Substitutions in a minibinder against a GIY-YIG nuclease family protein

The target, a GIY-YIG nuclease family protein from Gammaproteobacteria, is represented by this sequence: MEELKVKLERATNEKDRALSMAQLTRSGYVYVISNKGSFGENVYKIGMTRRLEPLDRVRELSGASVPFHFDVHALIPSDDAPSLENRLHTKFASKRVNKVNQRREFFKLTIKEIEEALTEFIDTDFNIVSDITSEQYEESLLLEEELTE

The starting design is a 74-residue minibinder of two helices: SEARRAELAADLNDIRLDIEENTDAIAKIFRLLREHGGESPLVREILEKGLRETKQEKAANIAEYGETLGKYLQ

Backbone model:
Amino acid sequence: MEELKVKLERATNEKDRALSMAQLTRSGYVYVISNKGSFGENVYKIGMTRRLEPLDRVRELSGASVPFHFDVHALIPSDDAPSLENRLHTKFASKRVNKVNQRREFFKLTIKEIEEALTEFIDTDFNIVSDITSEQYEESLLLEEELTE
Amino acid sequence: SEARRAELAADLNDIRLDIEENTDAIAKIFRLLREHGGESPLVREILEKGLRETKQEKAANIAEYGETLGKYLQ
């Protein structure tokens, strides 16, 4: 009895330790971001980063080769970020903007569709923001109207 | 077109950032293997699996970068 109980406790500790290691290698964030000025309405990038500071990844995406910055709708922490990203990409495969280049992680979606999918896949609370003002883009539209009078 | 060229440039940047994260993750897993790989066969197996998977991700990203670069240079 006592010897079996000690064996069981050791096996449980080893399993818990292995799960902790798996989490260290796979944990990160799934992000939902948009760029109205670059890609239009209802187009979202759903991506993943293992960065400790996930907003740094979004800033680096905005800092090169796009006319406007990305806006962040959600940052979802996950113990298995690659898996969560893959589940979302699989669910939304038919909504992909560029079906030829699957690397392009842009989807023609509504925030409601994304929220419903996240609710299906995640047992924890999350926040997703639908109303974001893209200040530089909106200001550019106003300036364009003045120039085309 | 300039719009397509800008789109391809954005894709190249996105892929490059993923390759950098793959590289950082591989380095982290090697460190974890050095520090914890002797704790149990299960811990070592989990870390080695993570290493293989991350190397596969990196290889796929490198291949996609080359393909995308080819399109950008056309």

The site has two parts. One is rich in positive charge, with target Lys45, Arg50, Arg51, Arg57, Arg103 and Arg104 alongside Glu60 and Leu61. The other is a target helix presenting Ala18, Met21, Ala22, Leu24 and Thr25. All structures and effects on binding described here are computed predictions, and none was measured in a laboratory.

Each mutant is made from, and compared with, the parent sequence, meaning the best design so far. Residues belong to the binder unless marked as the target's.

In L17N/E53Q, the original Leu17 rests against target Arg57, Glu60 and Leu61, and Glu53 pairs with target Arg26. Predicted binding is greatly reduced. Asn17 hydrogen-bonds to target Arg51 but retains little packing, Gln53 loses the salt bridge, and Asp14 parts from target Lys45. Either substitution could be responsible.

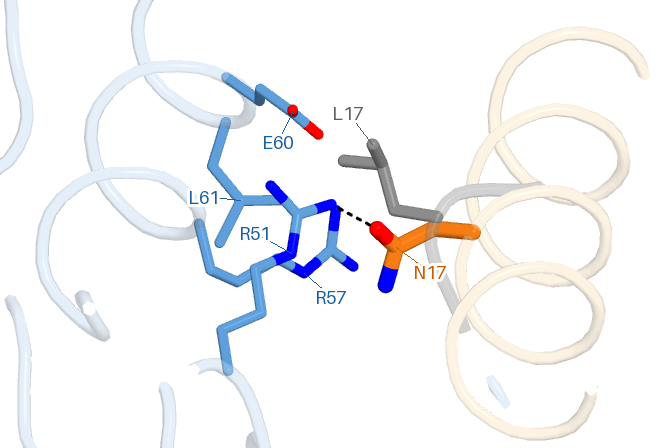
L17N among target Arg51, Arg57, Glu60 and Leu61, with the old side chain gray, the new one orange and target residues blue. In every panel, a dashed line is a polar contact in that particular model; the text goes by what most predictions agree on, which may be fewer bonds.

E57Q/E64Y replaces glutamates that form salt bridges with target Arg50 and Arg103, respectively. The mutant ranks about level with the parent sequence, which is retained. Gln57 only grazes its partner, while Tyr64 lies against target Arg103 and hydrogen-bonds to target Asn101. Neither bridge appears essential.

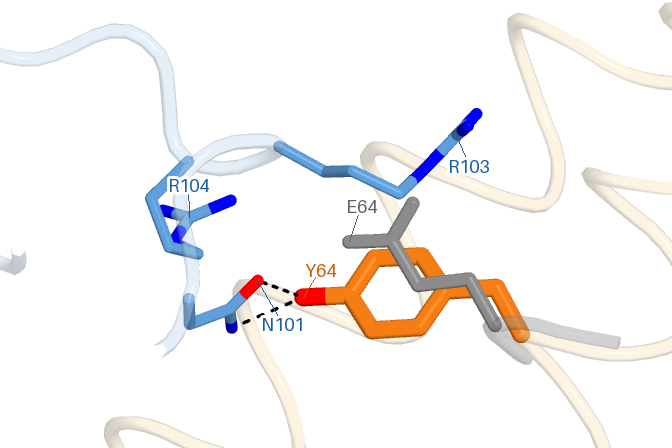
E64Y with target Asn101, Arg103 and Arg104.

N13Y/K28V alters residues that hydrogen-bond to the target backbone, at its Glu60 and Leu24, respectively. The modelled interface deteriorates sharply. Tyr13 keeps its bond, Val28 has no lasting contact, and Asp14 loses some of its own contacts, perhaps displaced by the neighbouring ring.

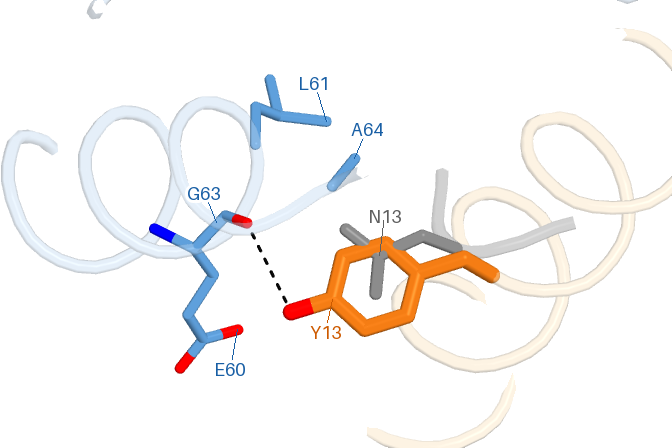
N13Y with target Glu60, Leu61 and Ala64.

A25W/I46A enlarges Ala25, which scarcely reaches target Arg50, and shortens Ile46, which lies against target Met21 and Ala22. This mutant ranks higher and becomes the parent sequence. Trp25 contacts target Thr25 and Arg50 and hydrogen-bonds to the threonine's backbone, while Ala46 still meets target Ala22. Either the added surface or an easier fit against the target helix might account for the gain.

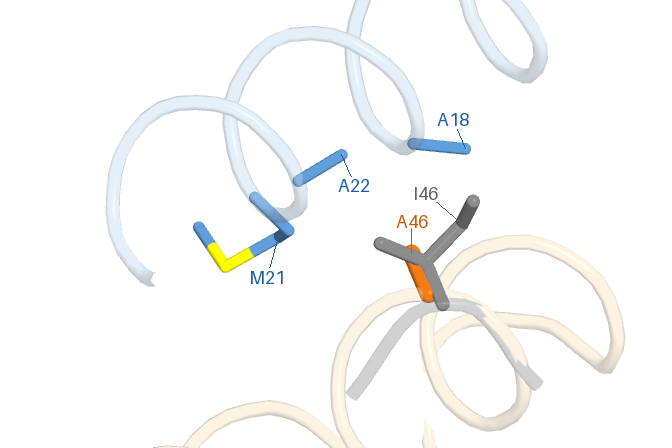
I46A with target Ala18, Met21 and Ala22.

I15D/E21D changes Ile15, which has no stable contact here, and Glu21, which hydrogen-bonds to target Thr49 and the backbone of target Arg50 and pairs with target Arg51 and Arg57. The modelled interaction gets much weaker. Asp15 pairs with target Arg104, and Asp21 keeps the salt bridges but loses the hydrogen bonds and packing. Charge without glutamate's reach seems insufficient at position 21.

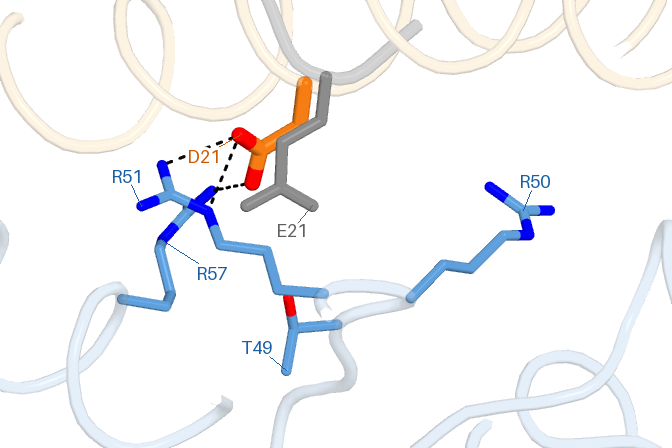
E21D with target Thr49, Arg50, Arg51 and Arg57.

In N22D/F30N, the outgoing Asn22 grazes target Arg50, and Phe30 has no settled contact with the target. Predicted binding is improved, and both substitutions are carried forward. Asp22 forms a salt bridge with target Arg50, while Asn30 stays off the interface. The new charge pair is the likelier cause, although it is not tested alone.

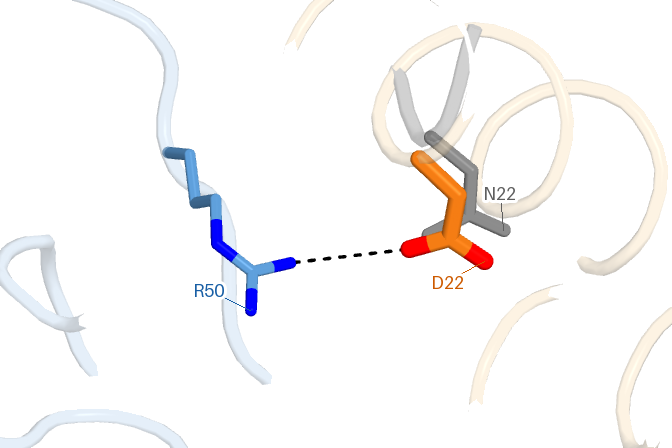
N22D with target Arg50.

W25A/T54V removes the tryptophan lying against target Thr25 and Arg50 and replaces Thr54, which just reaches that arginine. The modelled interface improves, making this the parent sequence. Ala25 and Val54 touch the target only lightly, but Lys28 and Leu32 regain contact with target Leu24. The binder may sit better without the bulky ring, though valine could also contribute.

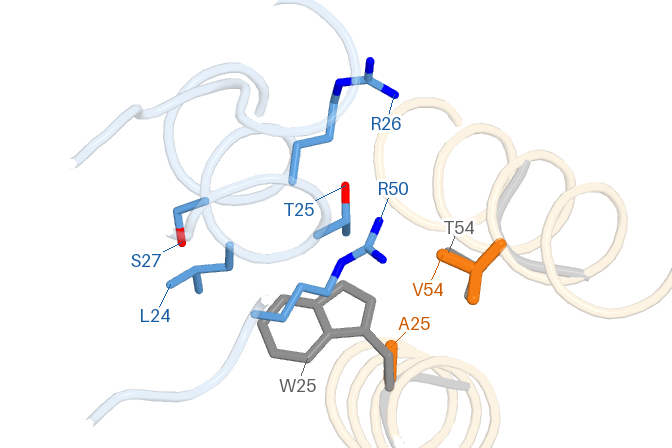
W25A/T54V with target Leu24, Thr25, Arg26 and Arg50.

L17Y/V43N changes the leucine seated on target Arg57, Glu60 and Leu61 and the valine against target Arg17 and Ala18. The mutant ranks far lower. Tyr17 retains only target Glu60, while Asn43 bonds to the backbone of target Ala18 and touches target Met21. A compact nonpolar side chain probably fits better at one or both positions.

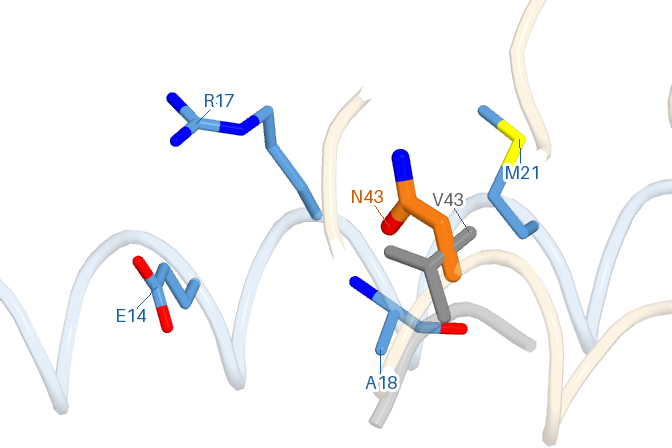
V43N with target Arg17, Ala18 and Met21.

E7A/Y65F replaces Glu7, now paired with target Arg103, and Tyr65, which lies off the interface. Predicted binding is essentially unchanged, and neither substitution is kept. Ala7 touches target Asn101 and Phe65 finds no partner, suggesting that this salt bridge is dispensable.

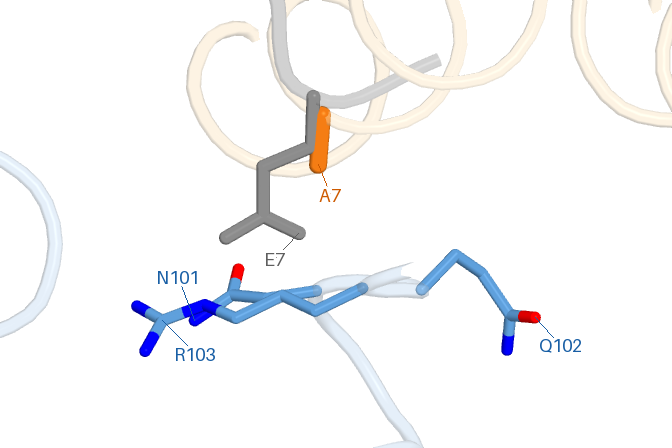
E7A with target Asn101, Gln102 and Arg103.

E21W/H36M affects the polar network of Glu21 around target Thr49, together with His36, which bonds to target Arg17 and rests on target Met21. The modelled interface deteriorates greatly. Trp21 lies against target Thr25 and Arg50, Met36 loses contact, and the binder shifts position, plausibly because polar anchors are lost in both parts of the site.

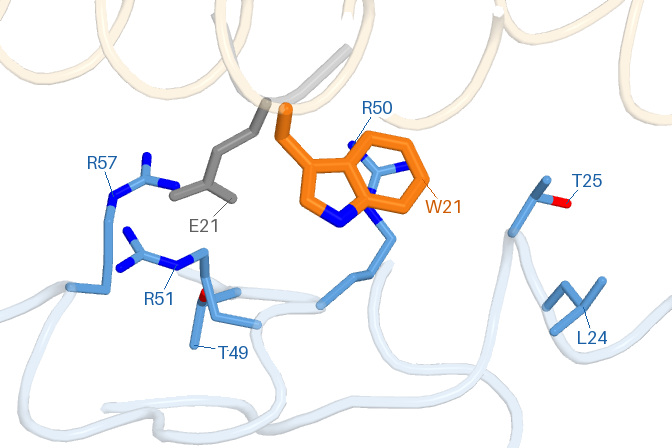
E21W with target Thr25, Thr49, Arg50, Arg51 and Arg57.

G50L/E53W adds bulk at Gly50, which skims target Thr25, and at Glu53, the partner of target Arg26. Predicted binding is much reduced. This is despite Leu50 contacting target Ala22, Thr25 and Arg26, and Trp53 contacting target Arg26 and Pro82. Crowding or the lost salt bridge may outweigh the extra packing.

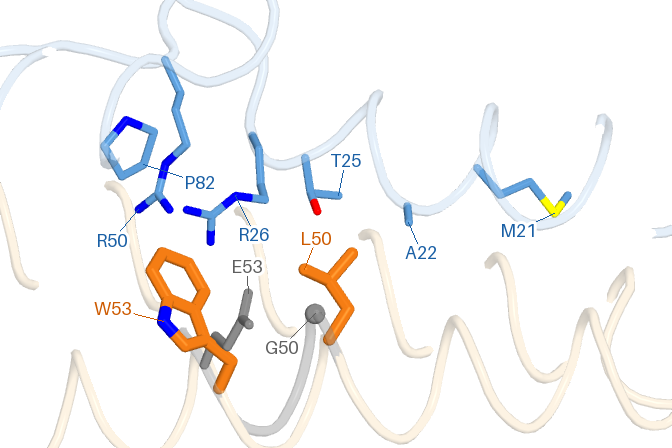
G50L/E53W with target Ala22, Thr25, Arg26 and Pro82.

D14Y/E57F replaces Asp14, which pairs with target Lys45, Arg57 and Arg104, and Glu57, which pairs with target Arg50. The modelled interaction becomes far weaker. These bridges disappear, Tyr14 settles against target Leu61 and Ala64, and the binder moves. Because losing the Glu57 bridge was tolerated earlier, position 14 is the stronger suspect.

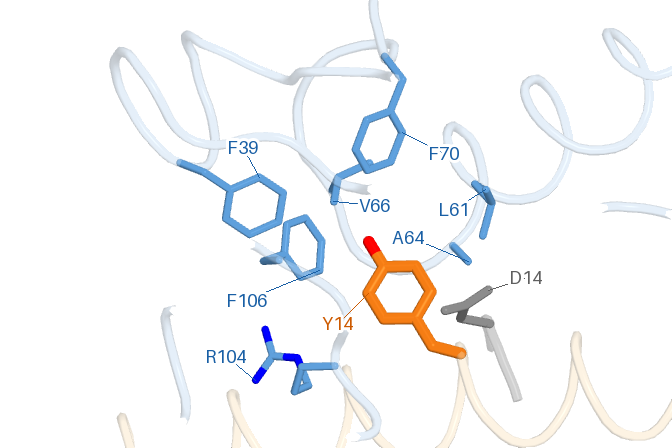
D14Y with target Leu61, Ala64 and Arg104.

L12M/D14N turns the same bridging aspartate into its neutral amide and changes Leu12, which has no stable target contact. The mutant ranks lower. Asn14 keeps a backbone hydrogen bond to target Arg57 and contact with target Leu61 but forms no salt bridges, and Met12 stays clear. With shape nearly conserved, the missing charge is the likely cause.

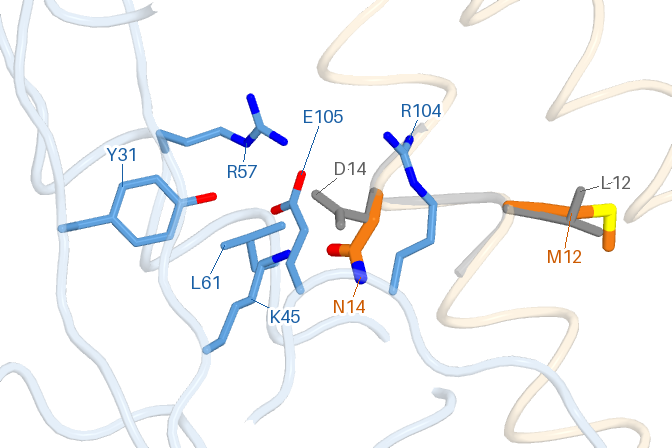
L12M/D14N with target Lys45, Arg57, Leu61 and Arg104.

In A6I/K28F, the original Ala6 brushes target Ser65, and Lys28 bonds to the backbone of target Leu24. The ranking is about the same, so the parent sequence stands. Ile6 remains marginal, and Phe28 leans on target Leu24, perhaps making up for the lost bond.

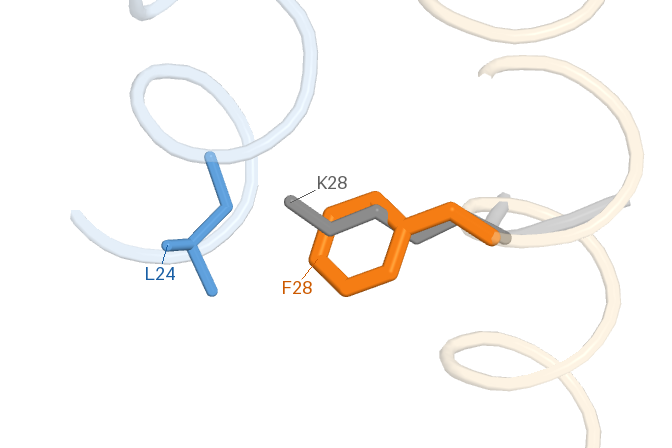
K28F with target Leu24.

N13R/V54A lengthens Asn13, bonded to the backbone of target Glu60, and trims Val54, which lightly touches target Thr25 and Arg50. Predicted binding is sharply reduced. Arg13 keeps the bond and meets target Ala64, Ala54 grazes only target Arg50, and Asp14 separates from target Arg104. A long cationic neighbour may disturb Asp14, but a cost from losing valine cannot be excluded.

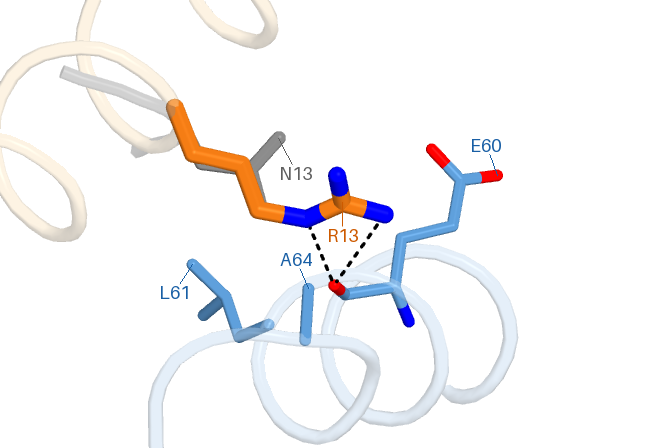
N13R with target Glu60, Leu61 and Ala64.

E21W/S40Y again replaces the glutamate bonded around target Thr49, this time with a change at loop residue Ser40, which touches target Glu14. The mutant ranks much lower. Tyr40 spreads over target Asn13, Glu14 and Arg17, while Trp21 rests on target Arg50 and Arg51 without polar bonds. Such packing appears a poor replacement for the glutamate's network.

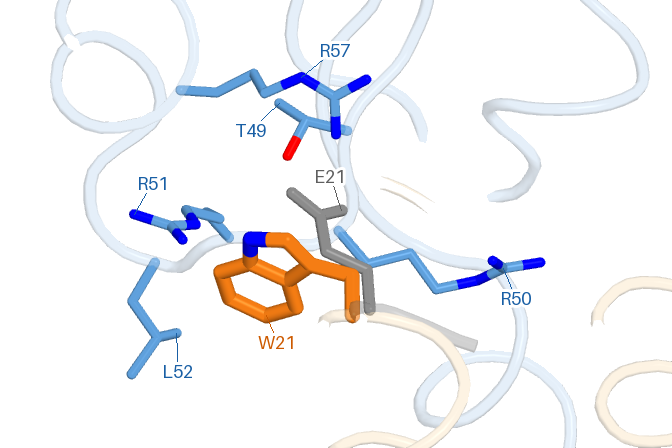
E21W with target Thr49, Arg50, Arg51 and Arg57.

E7A/N13H alters the residues bonded to target Arg103 and the backbone of target Glu60. The modelled interface holds roughly steady, and the mutant is not adopted. Ala7 makes only faint contact, while His13 keeps the backbone bond and touches target Ala64. Histidine may be compact enough to leave Asp14 undisturbed.

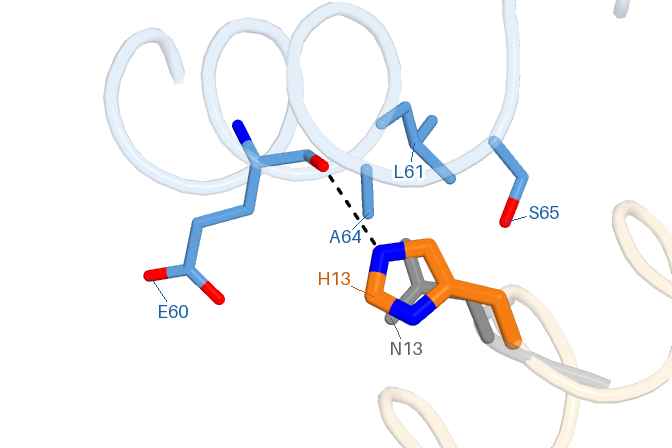
N13H with target Glu60, Leu61, Ala64 and Ser65.

K28Y/S40Y puts tyrosines in place of the residues contacting target Leu24 and Glu14. Predicted binding is about unchanged, leaving the parent sequence in place. Tyr28 lies against target Leu24, and Tyr40 hydrogen-bonds to target Asn13 and touches target Glu14 and Arg17. Tolerance of Tyr40 here points to Trp21 as the liability in E21W/S40Y.

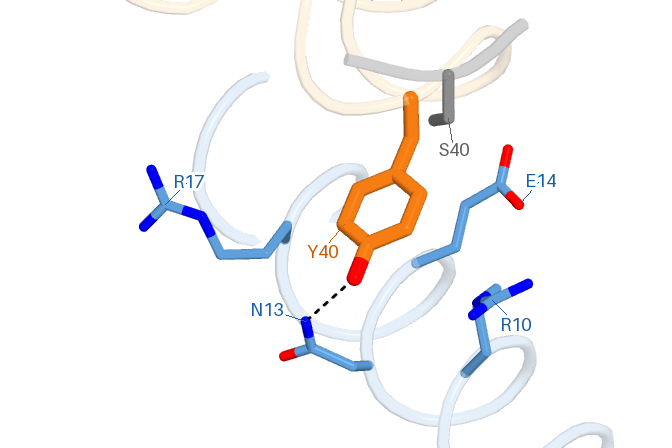
S40Y with target Asn13, Glu14 and Arg17.

D11N/E64V removes two acids that engage target Arg104, Asp11 by a hydrogen bond to its backbone and Glu64 by a salt bridge. The modelled interaction is about as strong as before, and neither substitution is retained. Asn11 still touches that arginine, whereas Val64 loses contact, so both charges appear optional.

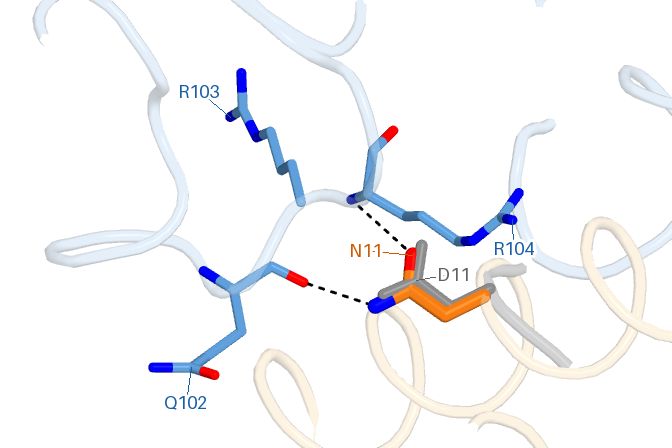
D11N with target Gln102, Arg103 and Arg104.

The best design of the series carries N22D/F30N/I46A/T54V, ranks far higher than the start and has a confidently predicted interface: SEARRAELAADLNDIRLDIEEDTDAIAKINRLLREHGGESPLVREALEKGLREVKQEKAANIAEYGETLGKYLQ

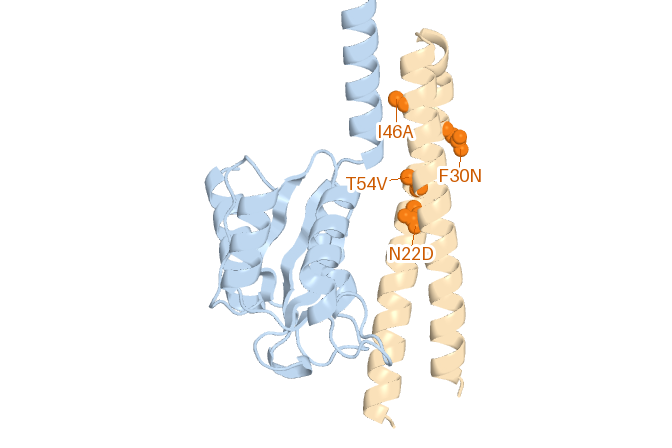
The final complex, with the target pale blue, the binder pale orange and side chains that differ from the start as orange spheres.

Against this target, the predictions favor an acidic face on the binder's first helix, matched to the basic part of the site. Position 14 appears to need a small acid for target Lys45, Arg57 and Arg104, and position 21 a glutamate long enough to reach target Thr49 and the backbone of target Arg50. Asp18, which is never varied, and Asp22 add further salt bridges. Among these acids, leucine is favored at position 17 and a modest hydrogen-bond donor, asparagine or histidine, at position 13.

Along the target helix, the favored design keeps compact side chains at Val43, Ala46, Gly50 and Val54, with His36 and Glu53 supplying polar contacts. Positions 28 and 40 accept aromatic rings, and the acids at 7, 11, 57 and 64 seem replaceable. Since the substitutions come in pairs, these assignments remain inferences. The predictions disfavor neutralizing Asp14, shortening Glu21, placing aromatic rings at 14, 17 or 21, and adding bulk at 50 and 53 together.